Side-chain changes in a minibinder against a CheY-like protein

The target was a CheY-like chemotaxis protein from Thermonema: MSSFPLYCLIDDDEISNLISATIIQKVTNAQVVTFTRASEALEYLQHTERLPDAIFLDINMPEMNGWEFLEALETLPDAIKDMLQIYMLSSSIDIEDQRKAETYKRVKGYIAKPLSPDKMMTTVASS

The starting design was a 66-residue minibinder: MTEEEIDRMIPALLRIVLDRYERRMDRGLPPDPETHRLYRQFMVLLEIAPPDVAEEWTFRLRRYVQ

Predicted structure:
């Protein structure tokens, strides 16, 4: 049976997460979970009964940045990591970051912040 | 959250983003990437806002665009 999508936002700025969640919920029927620390998101992924349908992952975060989060994901069981679809979020278009993102199997896209209704509709259509 | 609840949050988010933007503009320095990001966040919030909210808040940035 279909249920509303579940998206996970990982961004160290709580307000950025709230804005993105608001946009997502306004233009889709999705449920949204947010984390301001990548380590907390990893813990959530290991214990949740329902994995998110997509993760929107900020690159620049203190302690564990987006790239380090992607590397940490590879230590998780295949049953978890093989189900994840990740969209990288960047403050600006950077060809080197875009090329780097393309090297990660689980990364399905690279999105310049802010997340917008148009960008969200494009992402949903690709799913 | 219901659409009504989402719509009620938008003015508060607009206020927060505008305050952040104004603090950076008031520094007297050229706009940097963070300033541009805040401007774009404000514009995206206006895009999804109810029409009466969007109309009210659109003018609050005009003094920085002139």
């Amino acid at each position: 049976m279909s249920s509303f999508p579940l998206y996970c936002l990982i961004d160290d700025d709580e307000i950025s997460n709230l804005i993105s969640a608001t946009i997502i919920q306004k233009v889709t029927n999705a449920q949204v979970v947010t984390f301001t620390r990548a380590s907390e998101a990893l813990e959530y992924l290991q214990h949740t009964e329902r994995l998110p349908d997509a993760i929107f992952l900020d690159i620049n975060m203190p302690e564990m940045n987006g790239w380090e989060f992607l590397e940490a994901l590879e230590t998780l069981p295949d049953a978890i990591k093989d189900m994840l679809q990740i969209y990288m979020l960047s403050s600006s278009i950077d060809i080197e970051d875009q090329r780097k993102a393309e090297t990660y199997k689980r990364v399905k896209g690279y999105i310049a912040k802010p997340l917008s209704p148009d960008k969200m509709m494009t992402t949903v259509a690709s799913s | 959250m219901t659409e009504e609840e989402i719509d009620r949050m938008i003015p508060a988010l607009l206020r927060i983003v505008l305050d952040r933007y104004e603090r950076r503009m008031d520094r007297g320095l050229p706009p940097d990437p963070e300033t541009h990001r805040l401007y774009r966040q404000f514009m995206v919030l206006l895009e999804i806002a109810p029409p009466d909210v969007a109309e009210e808040w659109t003018f609050r940035l005009r003094r920085y665009v002139q």

The site comprised a target helix running through Ile15, Leu18, Ile19, Thr22, Ile23 and Lys26, together with nearby Asp13 and the stretch from Pro114 to Asp118. The binder's first two helices covered it. All structures and binding outcomes were computed predictions, and none was measured. Each variant was built on and compared with the current lead, initially the starting design. Changed residues always belong to the binder, and their contact partners to the target.

The first variant changed isoleucine 10 to leucine, arginine 20 to tyrosine and glutamate 47 to valine. Ile10 had grazed Thr22, Arg20 had formed a salt bridge with Asp13 and lain against Ile15, and Glu47 had rested on Pro117. Predicted binding was greatly reduced. Leu10 and Val47 kept their contacts, but Tyr20 held none, and binder Gln41 lost its hydrogen bond to target Ser16. The lost polar contacts may have contributed, although no change was isolated.

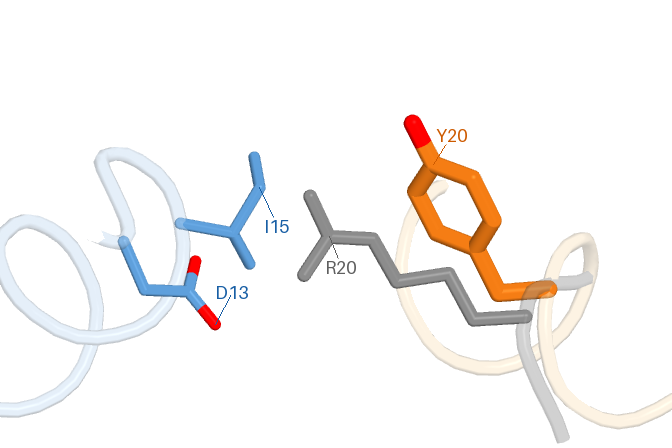
Arginine 20 to tyrosine near target Asp13 and Ile15, with the old side chain gray, the new one orange and target residues blue. These views use one predicted model apiece and draw its polar contacts as dashes; only those that persist from model to model count as bonds in the text.

Next came glutamate 3 to lysine, arginine 20 to glutamate and isoleucine 48 to valine. Glu3 had paired with Lys26, Arg20 with Asp13, and Ile48 had nestled among Thr22, Ile23, Lys26 and Pro117. Predicted binding was essentially unchanged. Lys3 hydrogen-bonded to the backbone of Gln25 and Thr28, while Val48 retained Ile23 and Lys26, adding a backbone hydrogen bond to the latter. Glu20 lost contact, and the binder's Gln41 hydrogen bond disappeared again. Either the new bonds compensated or those losses mattered little.

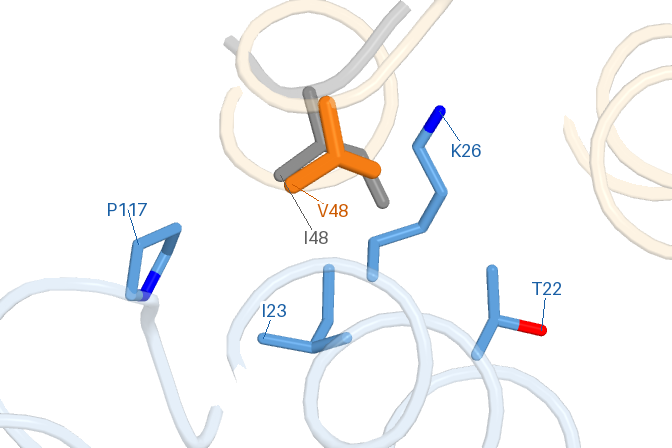
Isoleucine 48 to valine, with target Thr22, Ile23, Lys26 and Pro117.

A single change took methionine 9 to arginine, where the first helix lay against target Leu18. This variant was predicted to bind more tightly and became the current lead. Arg9 kept the Leu18 contact and hydrogen-bonded to Thr22 and Gln25. Its long stem probably replaced methionine's packing while its guanidinium group reached polar partners.

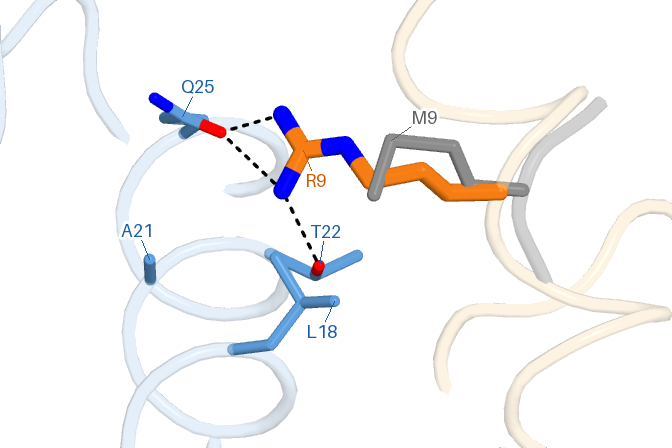
Methionine 9 to arginine, with target Leu18, Ala21, Thr22 and Gln25.

Leucine 38 to histidine, phenylalanine 42 to isoleucine and arginine 62 to alanine altered second- and third-helix residues without steady target contacts. Predicted binding stayed about level. The replacements also remained off the interface, which probably explained the tolerance.

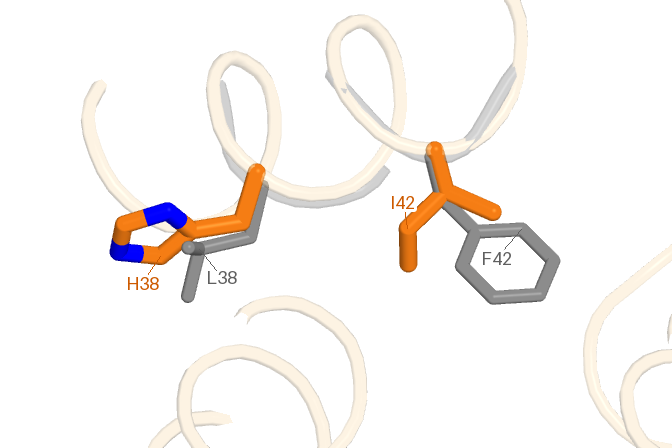
Leucine 38 to histidine and phenylalanine 42 to isoleucine, with no target residue close enough to draw.

Methionine 43 to glutamine changed another second-helix residue lacking a stable partner. The prediction hardly moved, and Gln43 likewise found nothing to hold.

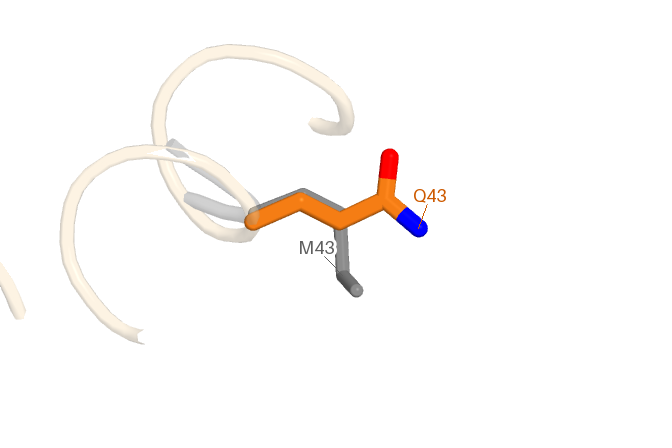
Methionine 43 to glutamine, with no target residue within drawing range.

Another variant combined arginine 40 to alanine, glutamate 47 to tyrosine and isoleucine 48 to lysine. Arg40 had touched Pro114, Glu47 had met Pro117 near the like-charged Asp118, and Ile48 had sat between Ile23 and Pro117. It was predicted to bind far more weakly. Ala40 still touched Pro114, but Tyr47 left Pro117, and Lys48 gave up Thr22 while reaching Val27 and the Lys26 backbone. Placing a positive charge among hydrophobic residues beside Lys26 was one plausible cost.

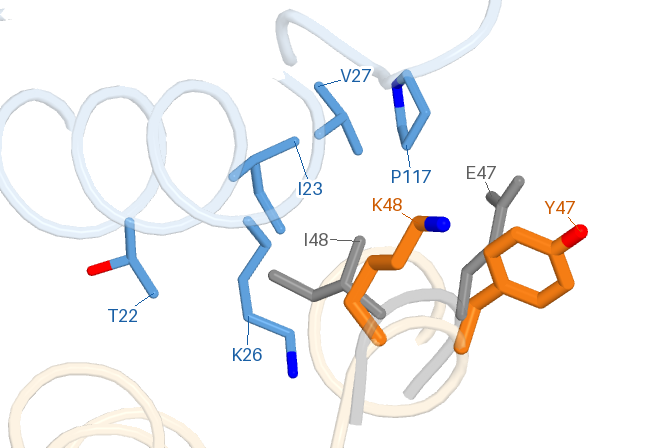
Isoleucine 48 to lysine and glutamate 47 to tyrosine, with target Thr22, Ile23, Lys26, Val27 and Pro117.

Methionine 1 to asparagine was joined by valine 44 to leucine and glutamate 47 to tryptophan. Met1 had brushed Gln25, Val44 had fitted against Ile23, Pro114 and Ser116, and Glu47 against Pro117. Predicted binding was reduced. Leu44 kept its partners, Asn1 had none, Trp47 only skimmed Pro117, and binder Gln41 lost its bond to Ser16. The added bulk may have disturbed the second helix's seating.

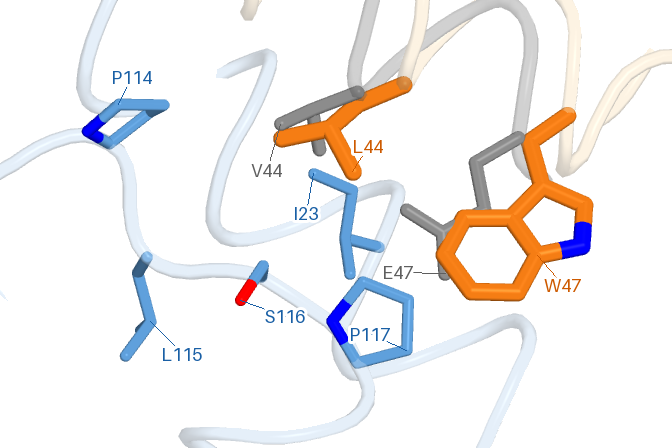
Valine 44 to leucine and glutamate 47 to tryptophan, with target Ile23 and Pro114 through Pro117.

Glutamate 3 to alanine altered a salt-bridge partner of target Lys26. There was no appreciable change in predicted binding. Ala3 made no steady contact, so that bridge seemed dispensable, perhaps because binder Asp7 also paired with Lys26.

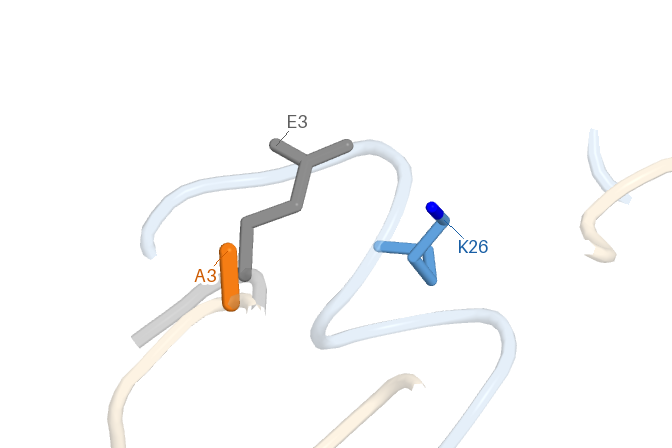
Glutamate 3 to alanine beside target Lys26.

The following variant changed methionine 1 to tyrosine, isoleucine 6 to aspartate and arginine 20 to lysine. Met1 had grazed Gln25, Ile6 had covered Gln25 and Lys26, and Arg20 had engaged Asp13 and Ile15. The design was predicted to bind more weakly. Tyr1 reached Thr22 and hydrogen-bonded to Gln25, but Lys20 merely brushed Ile15. Asp6 paired with Lys26 while binder Glu3 and Asp7 lost their bridges to it, and Arg9 left Leu18. The new acid apparently displaced existing interactions while sacrificing isoleucine's packing.

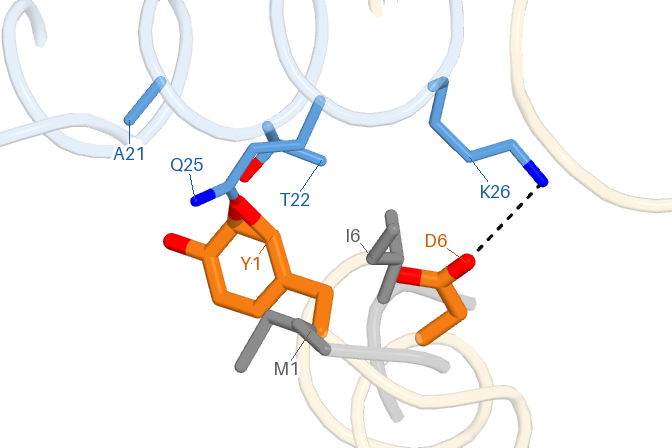
Isoleucine 6 to aspartate and methionine 1 to tyrosine, with target Ala21, Thr22, Gln25 and Lys26.

Isoleucine 10 to tyrosine, arginine 40 to aspartate and leucine 45 to tyrosine replaced residues touching Thr22, Pro114 and Ile19, respectively. Predicted binding fell sharply. The complex could not be modelled reliably, leaving the new contacts unknown, though large rings might have crowded the target helix.

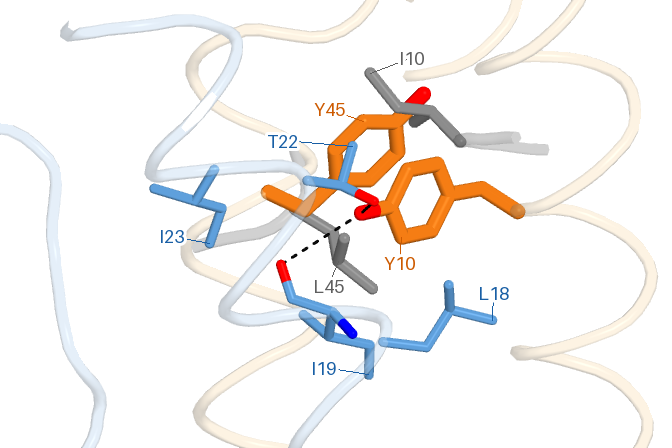
Isoleucine 10 to tyrosine and leucine 45 to tyrosine, with target Leu18, Ile19, Thr22 and Ile23.

Arginine 40 to phenylalanine, leucine 45 to asparagine and glutamate 47 to threonine altered the second helix where it met Pro114, Ile19 and Pro117. Much weaker binding was predicted, again without a dependable arrangement of the partners. Both this variant and the preceding one had replaced Leu45, suggesting, without proving, that Ile19 needed an aliphatic neighbour.

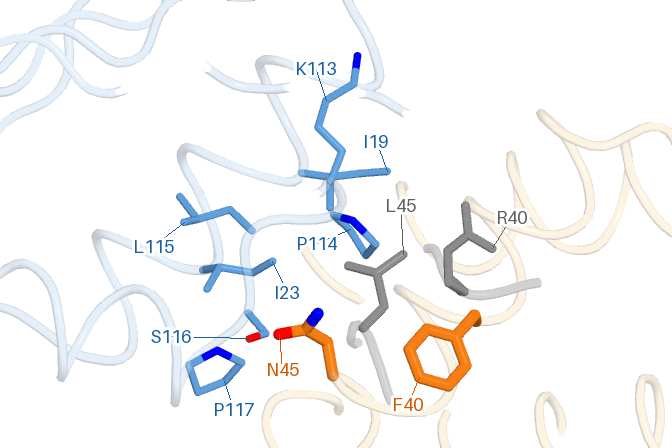
Leucine 45 to asparagine and arginine 40 to phenylalanine, overlaid on the earlier design's pose, with target Ile19, Ile23 and Lys113 through Pro117.

Arginine 40 to aspartate was then tested alone, at the contact with Pro114. Predicted binding was effectively the same. Asp40 still touched the proline, so charge seemed unimportant here, casting suspicion on the tyrosines that had accompanied this change earlier.

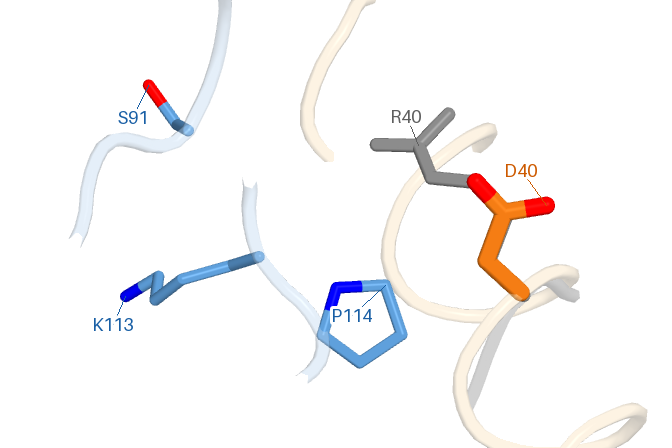
Arginine 40 to aspartate, with target Ser91, Lys113 and Pro114.

Methionine 1 to lysine came with aspartate 7 to asparagine and isoleucine 16 to glycine. The old residues had grazed Gln25, paired with Lys26 and leaned on Ile15, respectively. Predicted binding was greatly reduced. Lys1 still grazed Gln25, Asn7 kept only a hydrogen bond to Lys26, Gly16 lost Ile15, and binder Arg9 left Leu18. Weaker charge pairing, lost packing and a helix loosened by glycine could each have contributed.

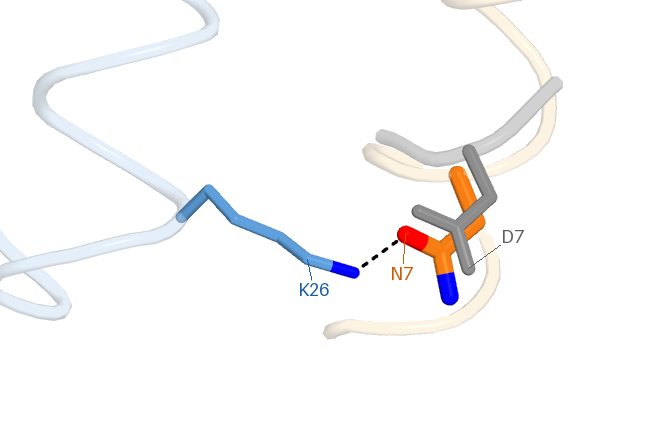
Aspartate 7 to asparagine beside target Lys26.

A further variant combined methionine 1 to proline, arginine 40 to aspartate and phenylalanine 59 to arginine. Met1 had scarcely reached Gln25, Arg40 had touched Pro114, and Phe59, in the third helix, had no steady partner. Predicted binding was improved, and this became the current lead. Pro1 settled against Gln25, Asp40 retained Pro114, and Arg59 stayed off the interface. Since Asp40 alone had been neutral, firmer packing by Pro1 or an indirect effect of Arg59 may have helped, but neither was isolated.

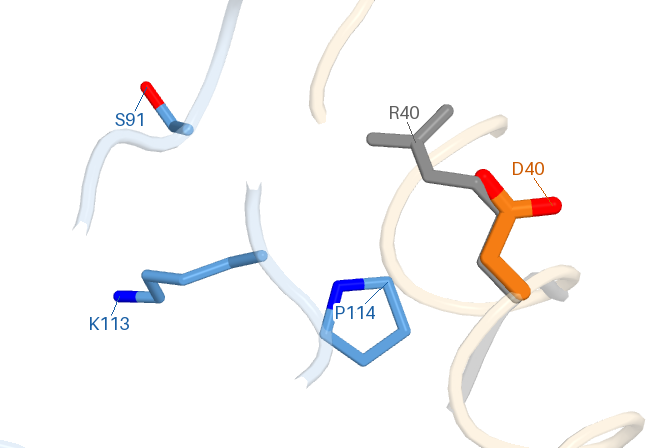
Arginine 40 to aspartate in this combination, with target Ser91, Lys113 and Pro114.

Isoleucine 10 to valine shortened a residue in marginal contact with Thr22. Predicted binding held steady. Val10 touched Thr22 just as lightly, suggesting that the missing carbon had contributed little.

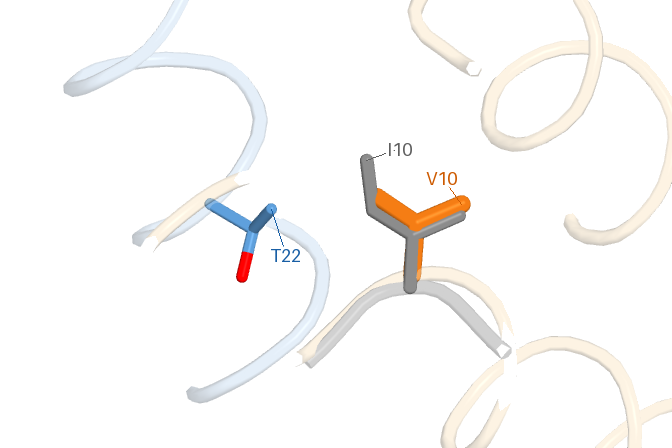
Isoleucine 10 to valine beside target Thr22.

Histidine 36 to lysine changed a second-helix residue with no lasting target contact. The prediction was much the same, and Lys36 also stayed clear of the target.

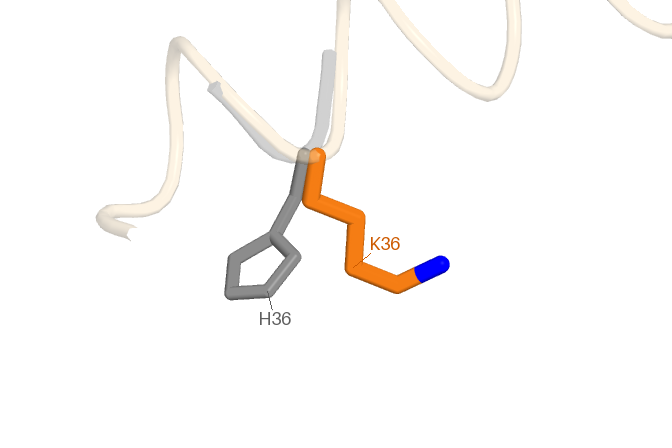
Histidine 36 to lysine, with no target residue near enough to show.

Arginine 37 to lysine replaced a side chain that had brushed Asp13 and Ser16. Predicted binding was about unchanged. Lys37 lay against Ser91 instead, apparently exchanging one peripheral contact for another.

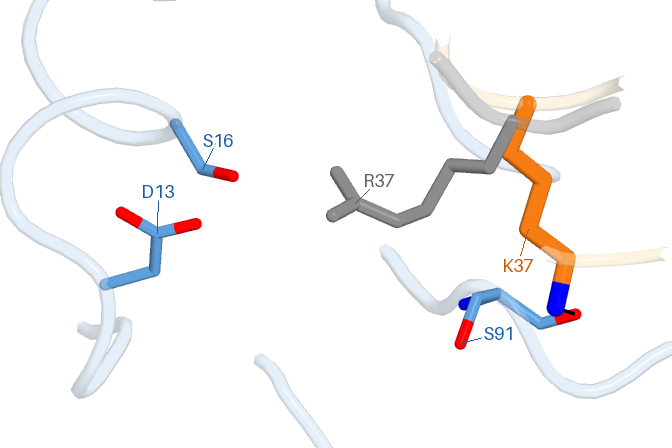
Arginine 37 to lysine, with target Asp13, Ser16 and Ser91.

Leucine 14 to glycine, aspartate 19 to glycine and tyrosine 21 to phenylalanine altered first-helix residues lacking steady target contacts. Predicted binding remained comparable. The replacements made none either, but binder Leu38 gained Ile15 and Ser16, while Glu3 lost Lys26, Arg20 left Ile15 and Asp40 left Pro114. These shifts may have offset one another.

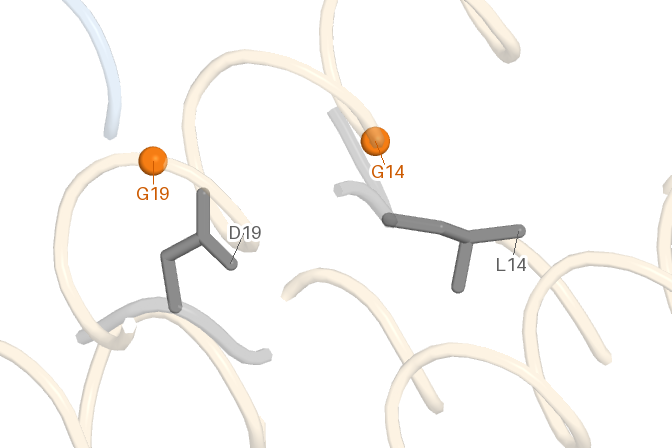
Leucine 14 to glycine and aspartate 19 to glycine, with no target residue close enough to draw.

The best design carried methionine 1 to proline, methionine 9 to arginine, arginine 40 to aspartate and phenylalanine 59 to arginine. It had a confidently modelled interface and was predicted to bind more tightly than the starting design: PTEEEIDRRIPALLRIVLDRYERRMDRGLPPDPETHRLYDQFMVLLEIAPPDVAEEWTRRLRRYVQ

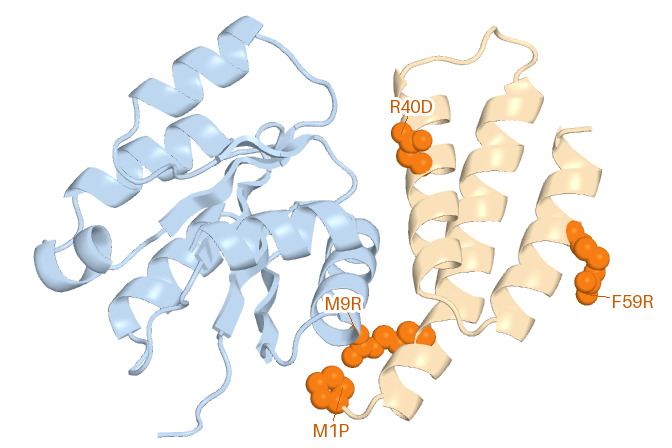
The final complex, with the target pale blue, the binder pale orange and side chains differing from the start as orange spheres.

Overall, the predictions favored aliphatic binder residues along the target helix: Ile6 over Gln25 and Lys26, Leu13 and Leu45 on Ile19, Ile16 on Ile15, and Val44 and Ile48 on Ile23. The clearest gain came from arginine at position 9, hydrogen-bonding to target Thr22 and Gln25. The predictions also supported keeping Asp7 opposite Lys26 and Glu47 on Pro117, whereas binder positions 3, 37 and 40 tolerated substitution, and the Arg20 salt bridge was not always needed.

The choices to avoid were acid at binder position 6, glycine at 16, tyrosine at 10 or 45, asparagine at 45, aromatic bulk at 47 and lysine at 48. Each appeared only alongside other changes, so these cautions remained inferences.